Biochemist: The target is a DUF86 domain-containing protein from Clostridium: MNEQFEALKSVKEYMVNLINGIERAVEYFQAGEERKACELISPITEGIQWMSEALMLTKNIHHQDITLQDMNEKLKEIVEAFENEDFILIADLFEYELKPILEDIQKNINKVVVS

The starting binder is a nanobody: QVQLVESGGGLVQAGDSLRLSCAASGRTISHDAGGWFRQALGKEREFVAVINWDSSRRYYTDSVKGRFTISRDNAKNTVYLQMNSLKPEDTAVYYCARALIATESAAKTEFFYNYWGQGTQVTVSS

Here is the predicted structure of the unmutated complex.
């Protein structure tokens, strides 16, 4: 029980960096610095995968099952866009779809854990 | 919160060795990654090395491979950077950092590090 709350505290802290990474990637795309933006895609997707696994293991204390499904669907769209080299779509998915889902998760986790 | 304190920096001659230490205190973090970054005057901070929580994976930037070794002692909550065959190009402020995950890509990217030390100067004269 204490370990699950400590895991959620770690997720909460990590989500600040993950959201910042997404924002930086979007800024790089908007500035035409596509190489720099693309270097962040793997770290962002791997971080989301780690976060999803941690949230699934602690779901009985935060109840984020539905939000996690939305996030996994957006990850599939991002992977497809990356395979198609559609960097404009990746940036749009990051800014307008993925980031809001992560912010909702962050808000709900903040209600569960004391920082 | 986690507090990180670097030590072991200094002025040395080219070819010398130094060992940097990064002691962590505060909240216990399981399954973290320990990393080192460096920033030379007038340059962006760059990744140097990372070690995962059980020391089974270690990654280095190309310019230090074979010369630097990262290690950790979890009983002391300390991460080390052994720097051998130092070159003037290694002159920088070295920062230790801790990340809550240990994926290879995330560990090389400073955005994914949650805690940072204040830095320690390493100066290598020719």
């Amino acid at each position: 029980m204490n370990e699950q709350f400590e895991a959620l505290k770690s997720v909460k802290e990590y989500m600040v960096n993950l959201i910042n990474g997404i924002e930086r990637a979007v800024e790089y795309f908007q500035a035409g610095e596509e190489r720099k933006a693309c270097e962040l895609i793997s770290p962002i997707t791997e971080g989301i995968q780690w976060m999803s696994e941690a949230l699934m293991l602690t779901k009985n204390i935060h109840h984020q099952d539905i939000t996690l499904q939305d996030m996994n669907e957006k990850l599939k769209e991002i992977v497809e866009a990356f395979e198609n080299e559609d960097f404009i779509l990746i940036a749009d998915l990051f800014e307008y779809e993925l980031k809001p889902i992560l912010e909702d998760i962050q808000k709900n986790i903040n209600k569960v854990v004391v920082s | 919160q986690v507090q990180l304190v670097e030590s072991g920096g200094g002025l040395v001659q080219a070819g010398d060795s130094l060992r940097l230490s990064c002691a962590a205190s505060g909240r216990t973090i399981s399954h973290d990654a320990g990393g080192w970054f460096r920033q030379a005057l007038g340059k962006e901070r760059e990744f140097v090395a990372v070690i995962n929580w059980d020391s089974s994976r270690r990654y280095y930037t190309d310019s230090v491979k074979g010369r630097f070794t990262i290690s950790r002692d979890n009983a002391k909550n300390t991460v080390y950077l052994q720097m051998n065959s130092l070159k003037p190009e290694d002159t920088a402020v070295y920062y230790c950092a801790r990340a809550l995950i240990a994926t290879e890509s995330a560990a090389k990217t400073e955005f994914f590090y949650n805690y940072w030390g204040q830095g320690t100067q390493v100066t290598v004269s020719s």

Where do they meet?

Structural biologist: On a helical face of the target. All structures and binding outcomes here are predicted by a model, not measured. Numbering is sequential along each chain, with no antibody scheme. The binder's CDR3 loop lays Leu100, Ile101 and Phe112 around target Tyr14, in a hydrophobic patch that includes Leu18, Pro43, Ile44 and Trp50. Nearby, target Glu6, Glu13 and Glu46 offer polar contacts, and binder Arg27 in CDR1 forms salt bridges with the first two.

Biochemist: What does I101R do in CDR3?

Structural biologist: It is predicted to diminish binding. Ile101 rests against target Tyr14 and Trp50, and a charged side chain may suit those rings poorly. The mutant cannot be placed reliably, so that remains an inference.

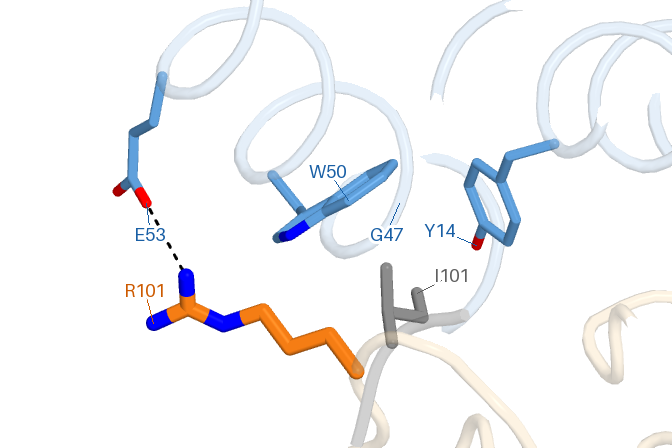
I101R, with the old side chain gray, the new one orange, and target Tyr14, Gly47, Trp50 and Glu53 blue. Throughout, dashed lines are the polar contacts of just the one model drawn; a bond that most other predictions lack is treated as absent in the text.

Biochemist: And L100H, next door?

Structural biologist: Predicted binding is essentially unchanged. Leucine sits against target Ser10, Glu13 and Tyr14. Histidine adds hydrogen bonds to the first two but leaves Tyr14, plausibly an even trade. The starting design stays.

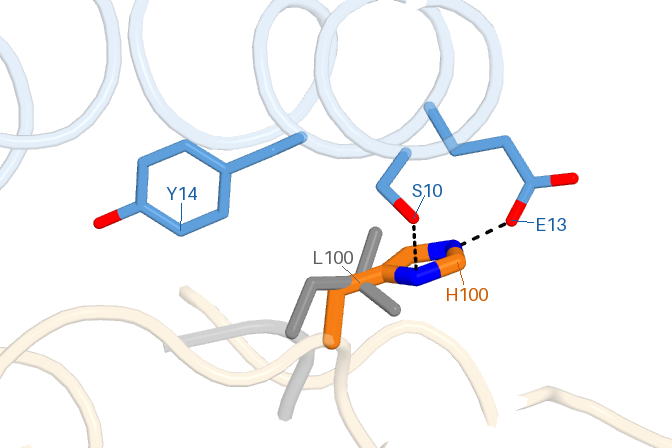
L100H beside target Ser10, Glu13 and Tyr14.

Biochemist: How about Y113E, further along CDR3?

Structural biologist: It scores below the starting design. Tyr113 only grazes target Asn17, and the mutant has no dependable placement, so contacts explain little. Added negative charge may be unwelcome near this acidic face.

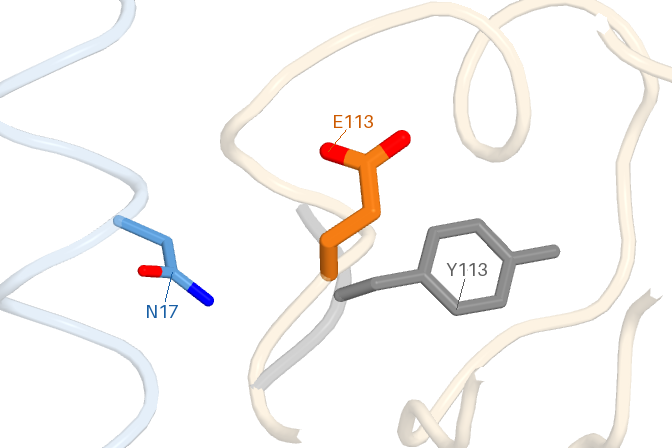
Y113E laid onto the earlier design's pose, near target Asn17.

Biochemist: What happens with Y115P?

Structural biologist: Predicted binding is reduced. Tyr115, at the end of CDR3, hydrogen-bonds to target Glu13. Proline cannot donate that bond and also restricts the backbone. Either could matter, but the mutant's position is uncertain.

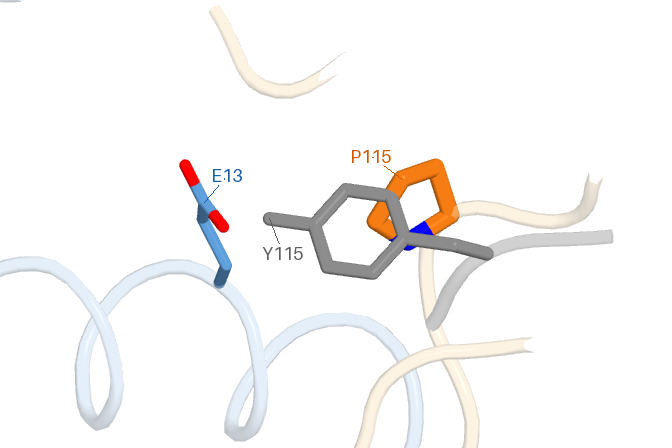
Y115P beside target Glu13.

Biochemist: And I101W together with F111I?

Structural biologist: The pair is predicted to boost binding and becomes the best design so far. Phe111 only brushes target Asn17 and Arg24, whereas Ile111 settles against Gly21 and Leu40. Trp101 holds no steady contact, but binder Ala102 takes over the packing on target Tyr14 and Trp50. Binder Glu44 gains a salt bridge to target Lys36, while Arg27 loses its bridge to target Glu6. The branched isoleucine may fit better over the small glycine, though neither edit is tested alone.

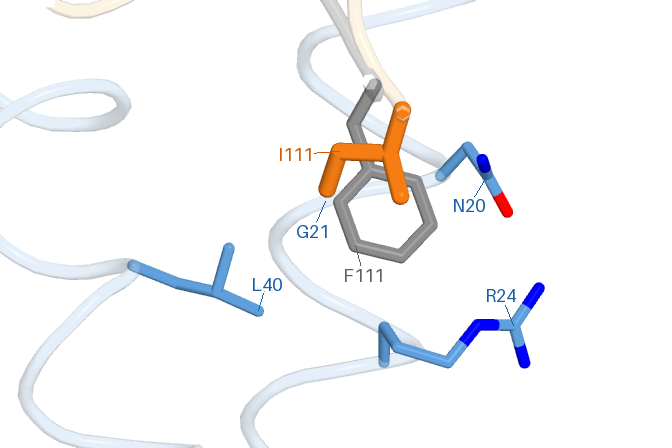
F111I among target Asn20, Gly21, Arg24 and Leu40.

Biochemist: From there, what about L100A, T103L and Y113R?

Structural biologist: That mutant comes out far behind in the prediction, with no trustworthy pose. Alanine is probably too short to replace Leu100 against target Ser10 and Trp50, and Leu103 puts a greasy group where threonine meets target Glu46. Arg113 also changes the charge, so the cause is unresolved.

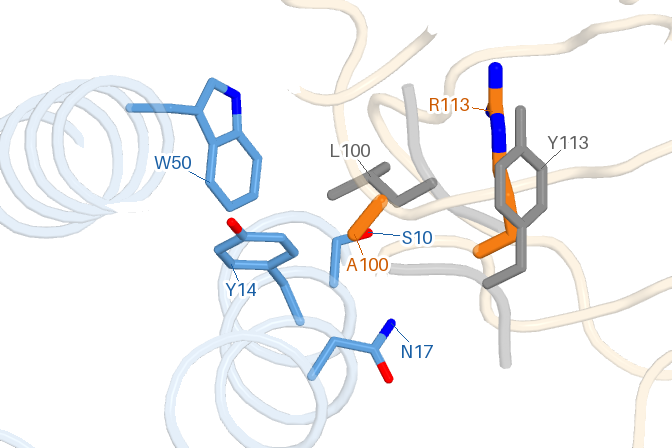
L100A and Y113R with target Ser10, Tyr14, Asn17 and Trp50.

Biochemist: How do L100H, A102D and N114V fare?

Structural biologist: They score below the best design so far. His100 keeps leucine's packing and adds a hydrogen bond to target Glu13. Val114 gives up asparagine's hydrogen bond to target Asn17 for glancing contacts, and Asp102 loses alanine's hold on target Tyr14 and Trp50. Burying a carboxylate against aromatic rings is generally costly, which makes Asp102 a suspect.

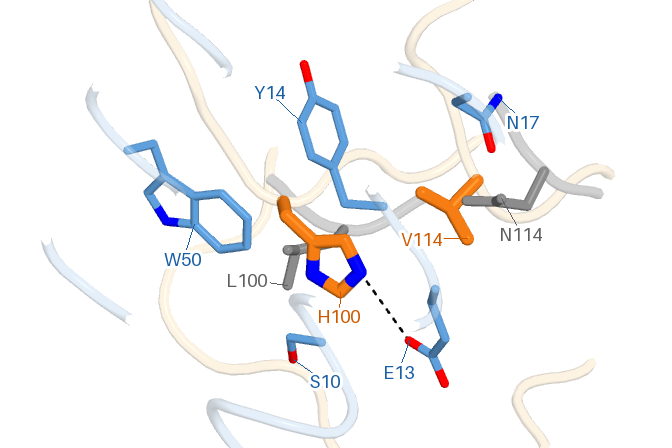
L100H and N114V with target Ser10, Glu13, Tyr14, Asn17 and Trp50.

Biochemist: What about R27K, F112L and Y115H?

Structural biologist: Predicted binding is sharply reduced, and no clear pose emerges. Beforehand, Arg27 pairs with target Glu13, Tyr115 has no stable partner, and Phe112 nestles among target Tyr14, Asn17, Leu18, Pro43 and Ile44. Leucine may underfill that pocket, although the other edits could contribute.

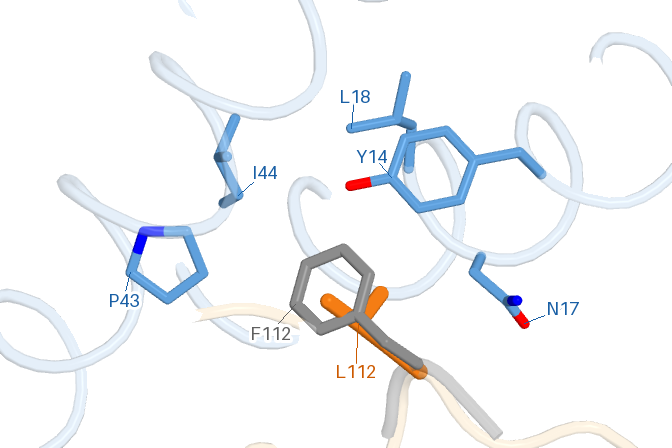
F112L laid onto the earlier design's pose, among target Tyr14, Asn17, Leu18, Pro43 and Ile44.

Biochemist: And F112L with Y113I?

Structural biologist: This also scores far below the best design so far, again without a reliable placement. Tyr113 has only a light contact with target Asn17, so the loss of the Phe112 ring, shared with the previous mutant, is the likelier cause. Neither mutant isolates it.

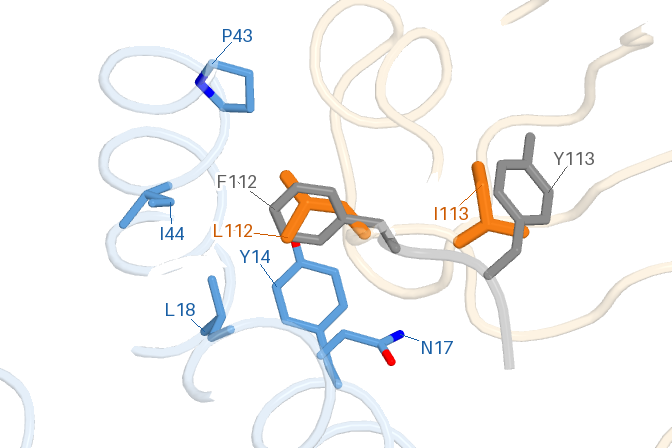
F112L and Y113I with target Tyr14, Asn17, Leu18, Pro43 and Ile44.

Biochemist: How do I29L, L100H and N114V fare?

Structural biologist: Predicted binding is improved, and all three edits carry forward. His100 keeps the packing on target Ser10 and Trp50 while hydrogen-bonding to Ser10 and Glu13. Val114 exchanges the bond to target Asn17 for packing on Glu13 and Tyr14. Residue 29 in CDR1 makes no lasting contact before or after, yet nearby Arg27 gains bonds to target Glu6 and Ser10. The earlier mutant with L100H and N114V carries A102D instead of I29L, so the difference could reflect avoiding aspartate, adding Leu29, or both.

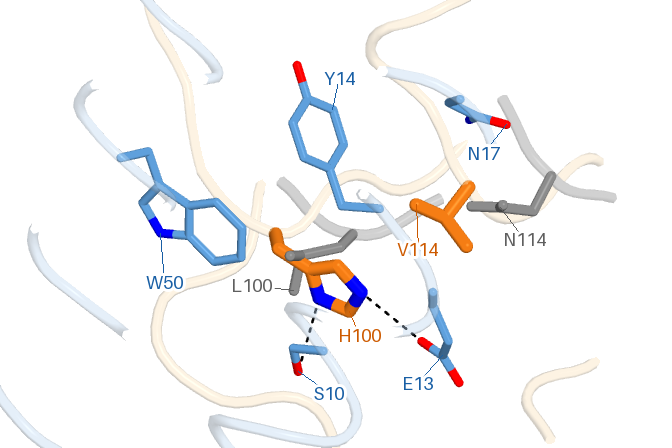
L100H and N114V beside target Ser10, Glu13, Tyr14, Asn17 and Trp50.

Biochemist: What does T109Y do in CDR3?

Structural biologist: It is predicted to diminish binding greatly. Threonine leans on target Pro43. Tyrosine keeps that contact, reaches Leu40 and hydrogen-bonds to the Glu39 backbone, but binder Arg27 loses its hydrogen bonds to target Glu6 and Ser10. Perhaps the bulky ring shifts the whole binder, since the local contacts do not explain the drop.

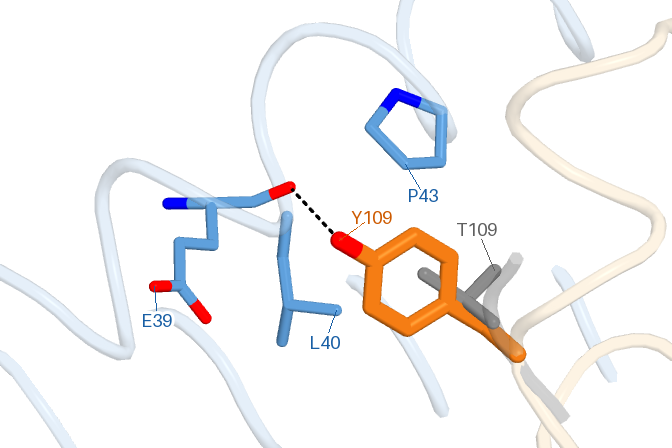
T109Y beside target Glu39, Leu40 and Pro43.

Biochemist: And T103G?

Structural biologist: It comes out far ahead in the prediction and becomes the best design so far. Threonine packs and hydrogen-bonds with target Glu46, which glycine scarcely reaches. The neighbours rearrange: binder Trp101 leaves target Glu46 and Gly47, Ala102 settles onto target Glu46 and Trp50, and His100 gains target Tyr14 while losing its hydrogen bond to Ser10. Glycine's small size or backbone freedom may let the loop seat better.

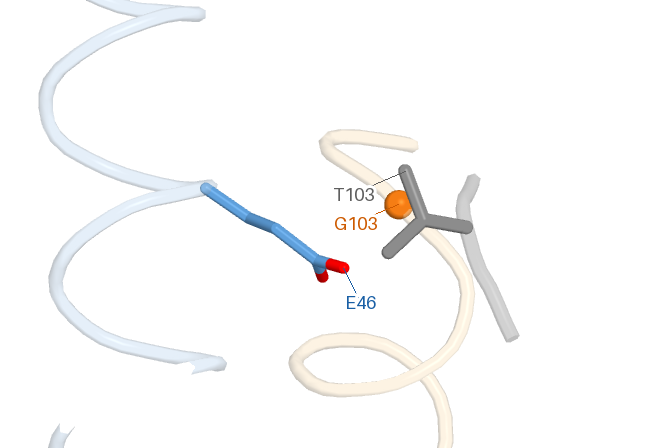
T103G beside target Glu46.

Biochemist: What comes of I111L?

Structural biologist: Predicted binding is about the same, so Ile111 stays. Leucine keeps the backbone hydrogen bond to target Asn17 and the packing on Arg24 and Leu40, but drops Asn20 and Gly21. Either aliphatic shape seems acceptable.

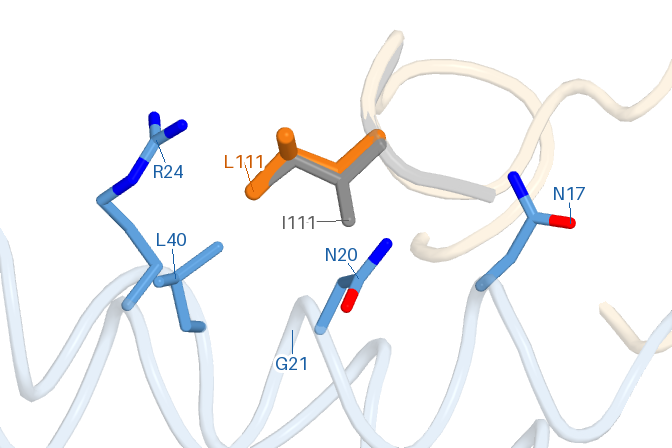
I111L among target Asn17, Asn20, Gly21, Arg24 and Leu40.

Biochemist: And Y113H?

Structural biologist: It scores about level with the best design so far, and Tyr113 stays. Both residues hydrogen-bond to target Asn17 through the backbone, which may be why one ring can replace the other.

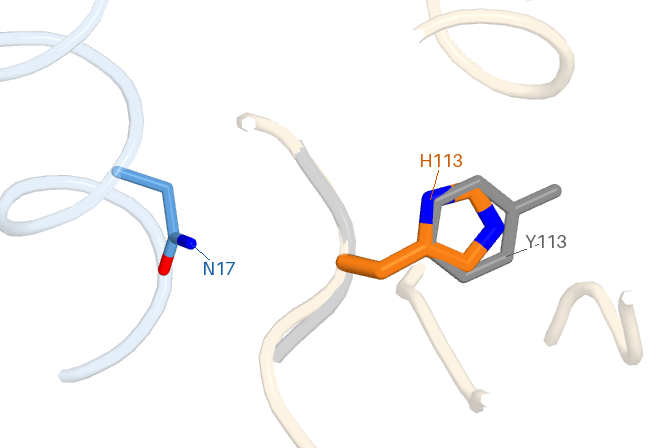
Y113H beside target Asn17.

Biochemist: What about G103D, S105V and Y115A?

Structural biologist: Predicted binding is greatly reduced, leaving the pose uncertain. Valine lacks the hydroxyl that Ser105 offers target Ser42, alanine cannot reproduce Tyr115's hydrogen bond to target Glu13, and Asp103 would bring like charge near target Glu46. Their effects cannot be separated.

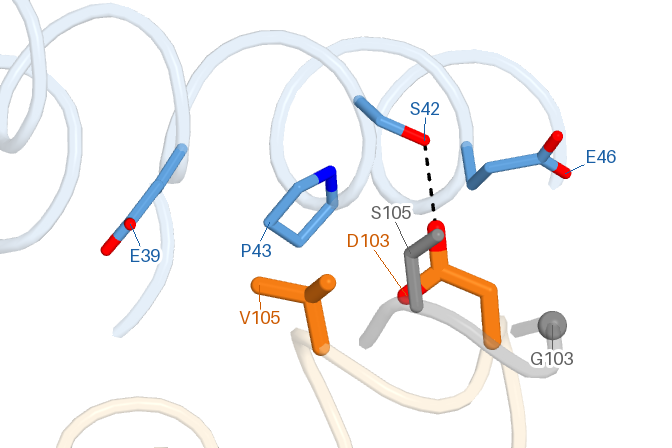
S105V and G103D with target Glu39, Ser42, Pro43 and Glu46.

Biochemist: And G103R, E104V and Y113K?

Structural biologist: This mutant falls far behind in the prediction and has no convincing placement. Glu104 and Tyr113 bond through their backbones to target Glu46 and Asn17 respectively, and replacing Gly103 may disturb the loop shape supporting those bonds. Extra positive charge, at least in this combination, does not seem to help against an acidic site.

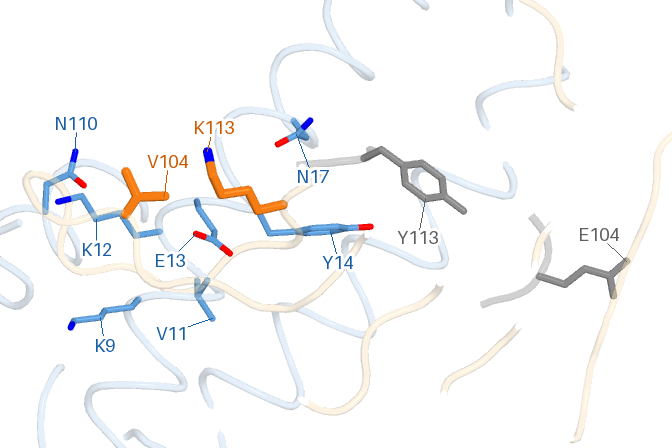
E104V and Y113K laid onto the earlier design's pose, with target residues including Glu13, Tyr14 and Asn17.

Biochemist: Which design is best overall?

Structural biologist: The one carrying I29L, L100H, I101W, T103G, F111I and N114V. It scores far above the start in predicted binding, with a confidently modelled interface: QVQLVESGGGLVQAGDSLRLSCAASGRTLSHDAGGWFRQALGKEREFVAVINWDSSRRYYTDSVKGRFTISRDNAKNTVYLQMNSLKPEDTAVYYCARAHWAGESAAKTEIFYVYWGQGTQVTVSS

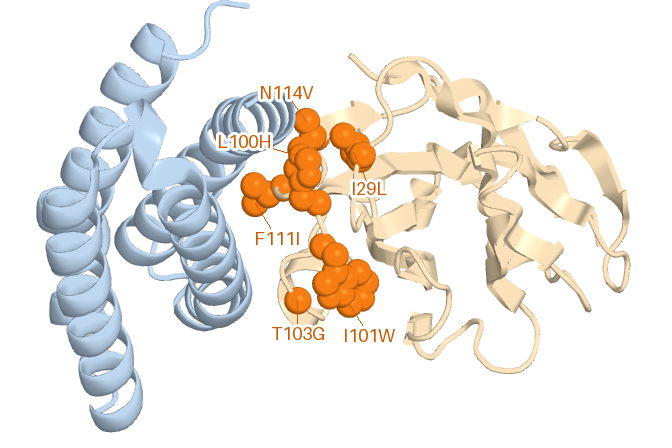
The whole final complex, with the target pale blue, the binder pale orange and side chains that differ from the start as orange spheres.

Biochemist: So what does this target want from a binder?

Structural biologist: The predictions favor a hydrophobic centre, with binder Phe112 among target Tyr14, Leu18, Pro43 and Ile44, and isoleucine or leucine at 111 against target Arg24 and Leu40. Binder His100 and the small Ala102 cover target Trp50, although histidine alone shows no advantage over leucine.

Around that centre, they favor partners for the target's polar groups: Arg27 for target Glu6 and Glu13, His100 and Tyr115 for Glu13, and Ser105 for target Ser42. The CDR3 backbone also bonds to target Glu46 through residues 104 to 106, and to Asn17 through 111 and 113. Glycine at 103 gives the clearest gain from a single edit, probably through loop shape.

The predictions disfavor arginine at 101, tyrosine at 109, glutamate at 113 and proline at 115. Less certainly, because those edits come in combinations, they also argue against aspartate at 102, leucine at 112 and larger side chains at 103.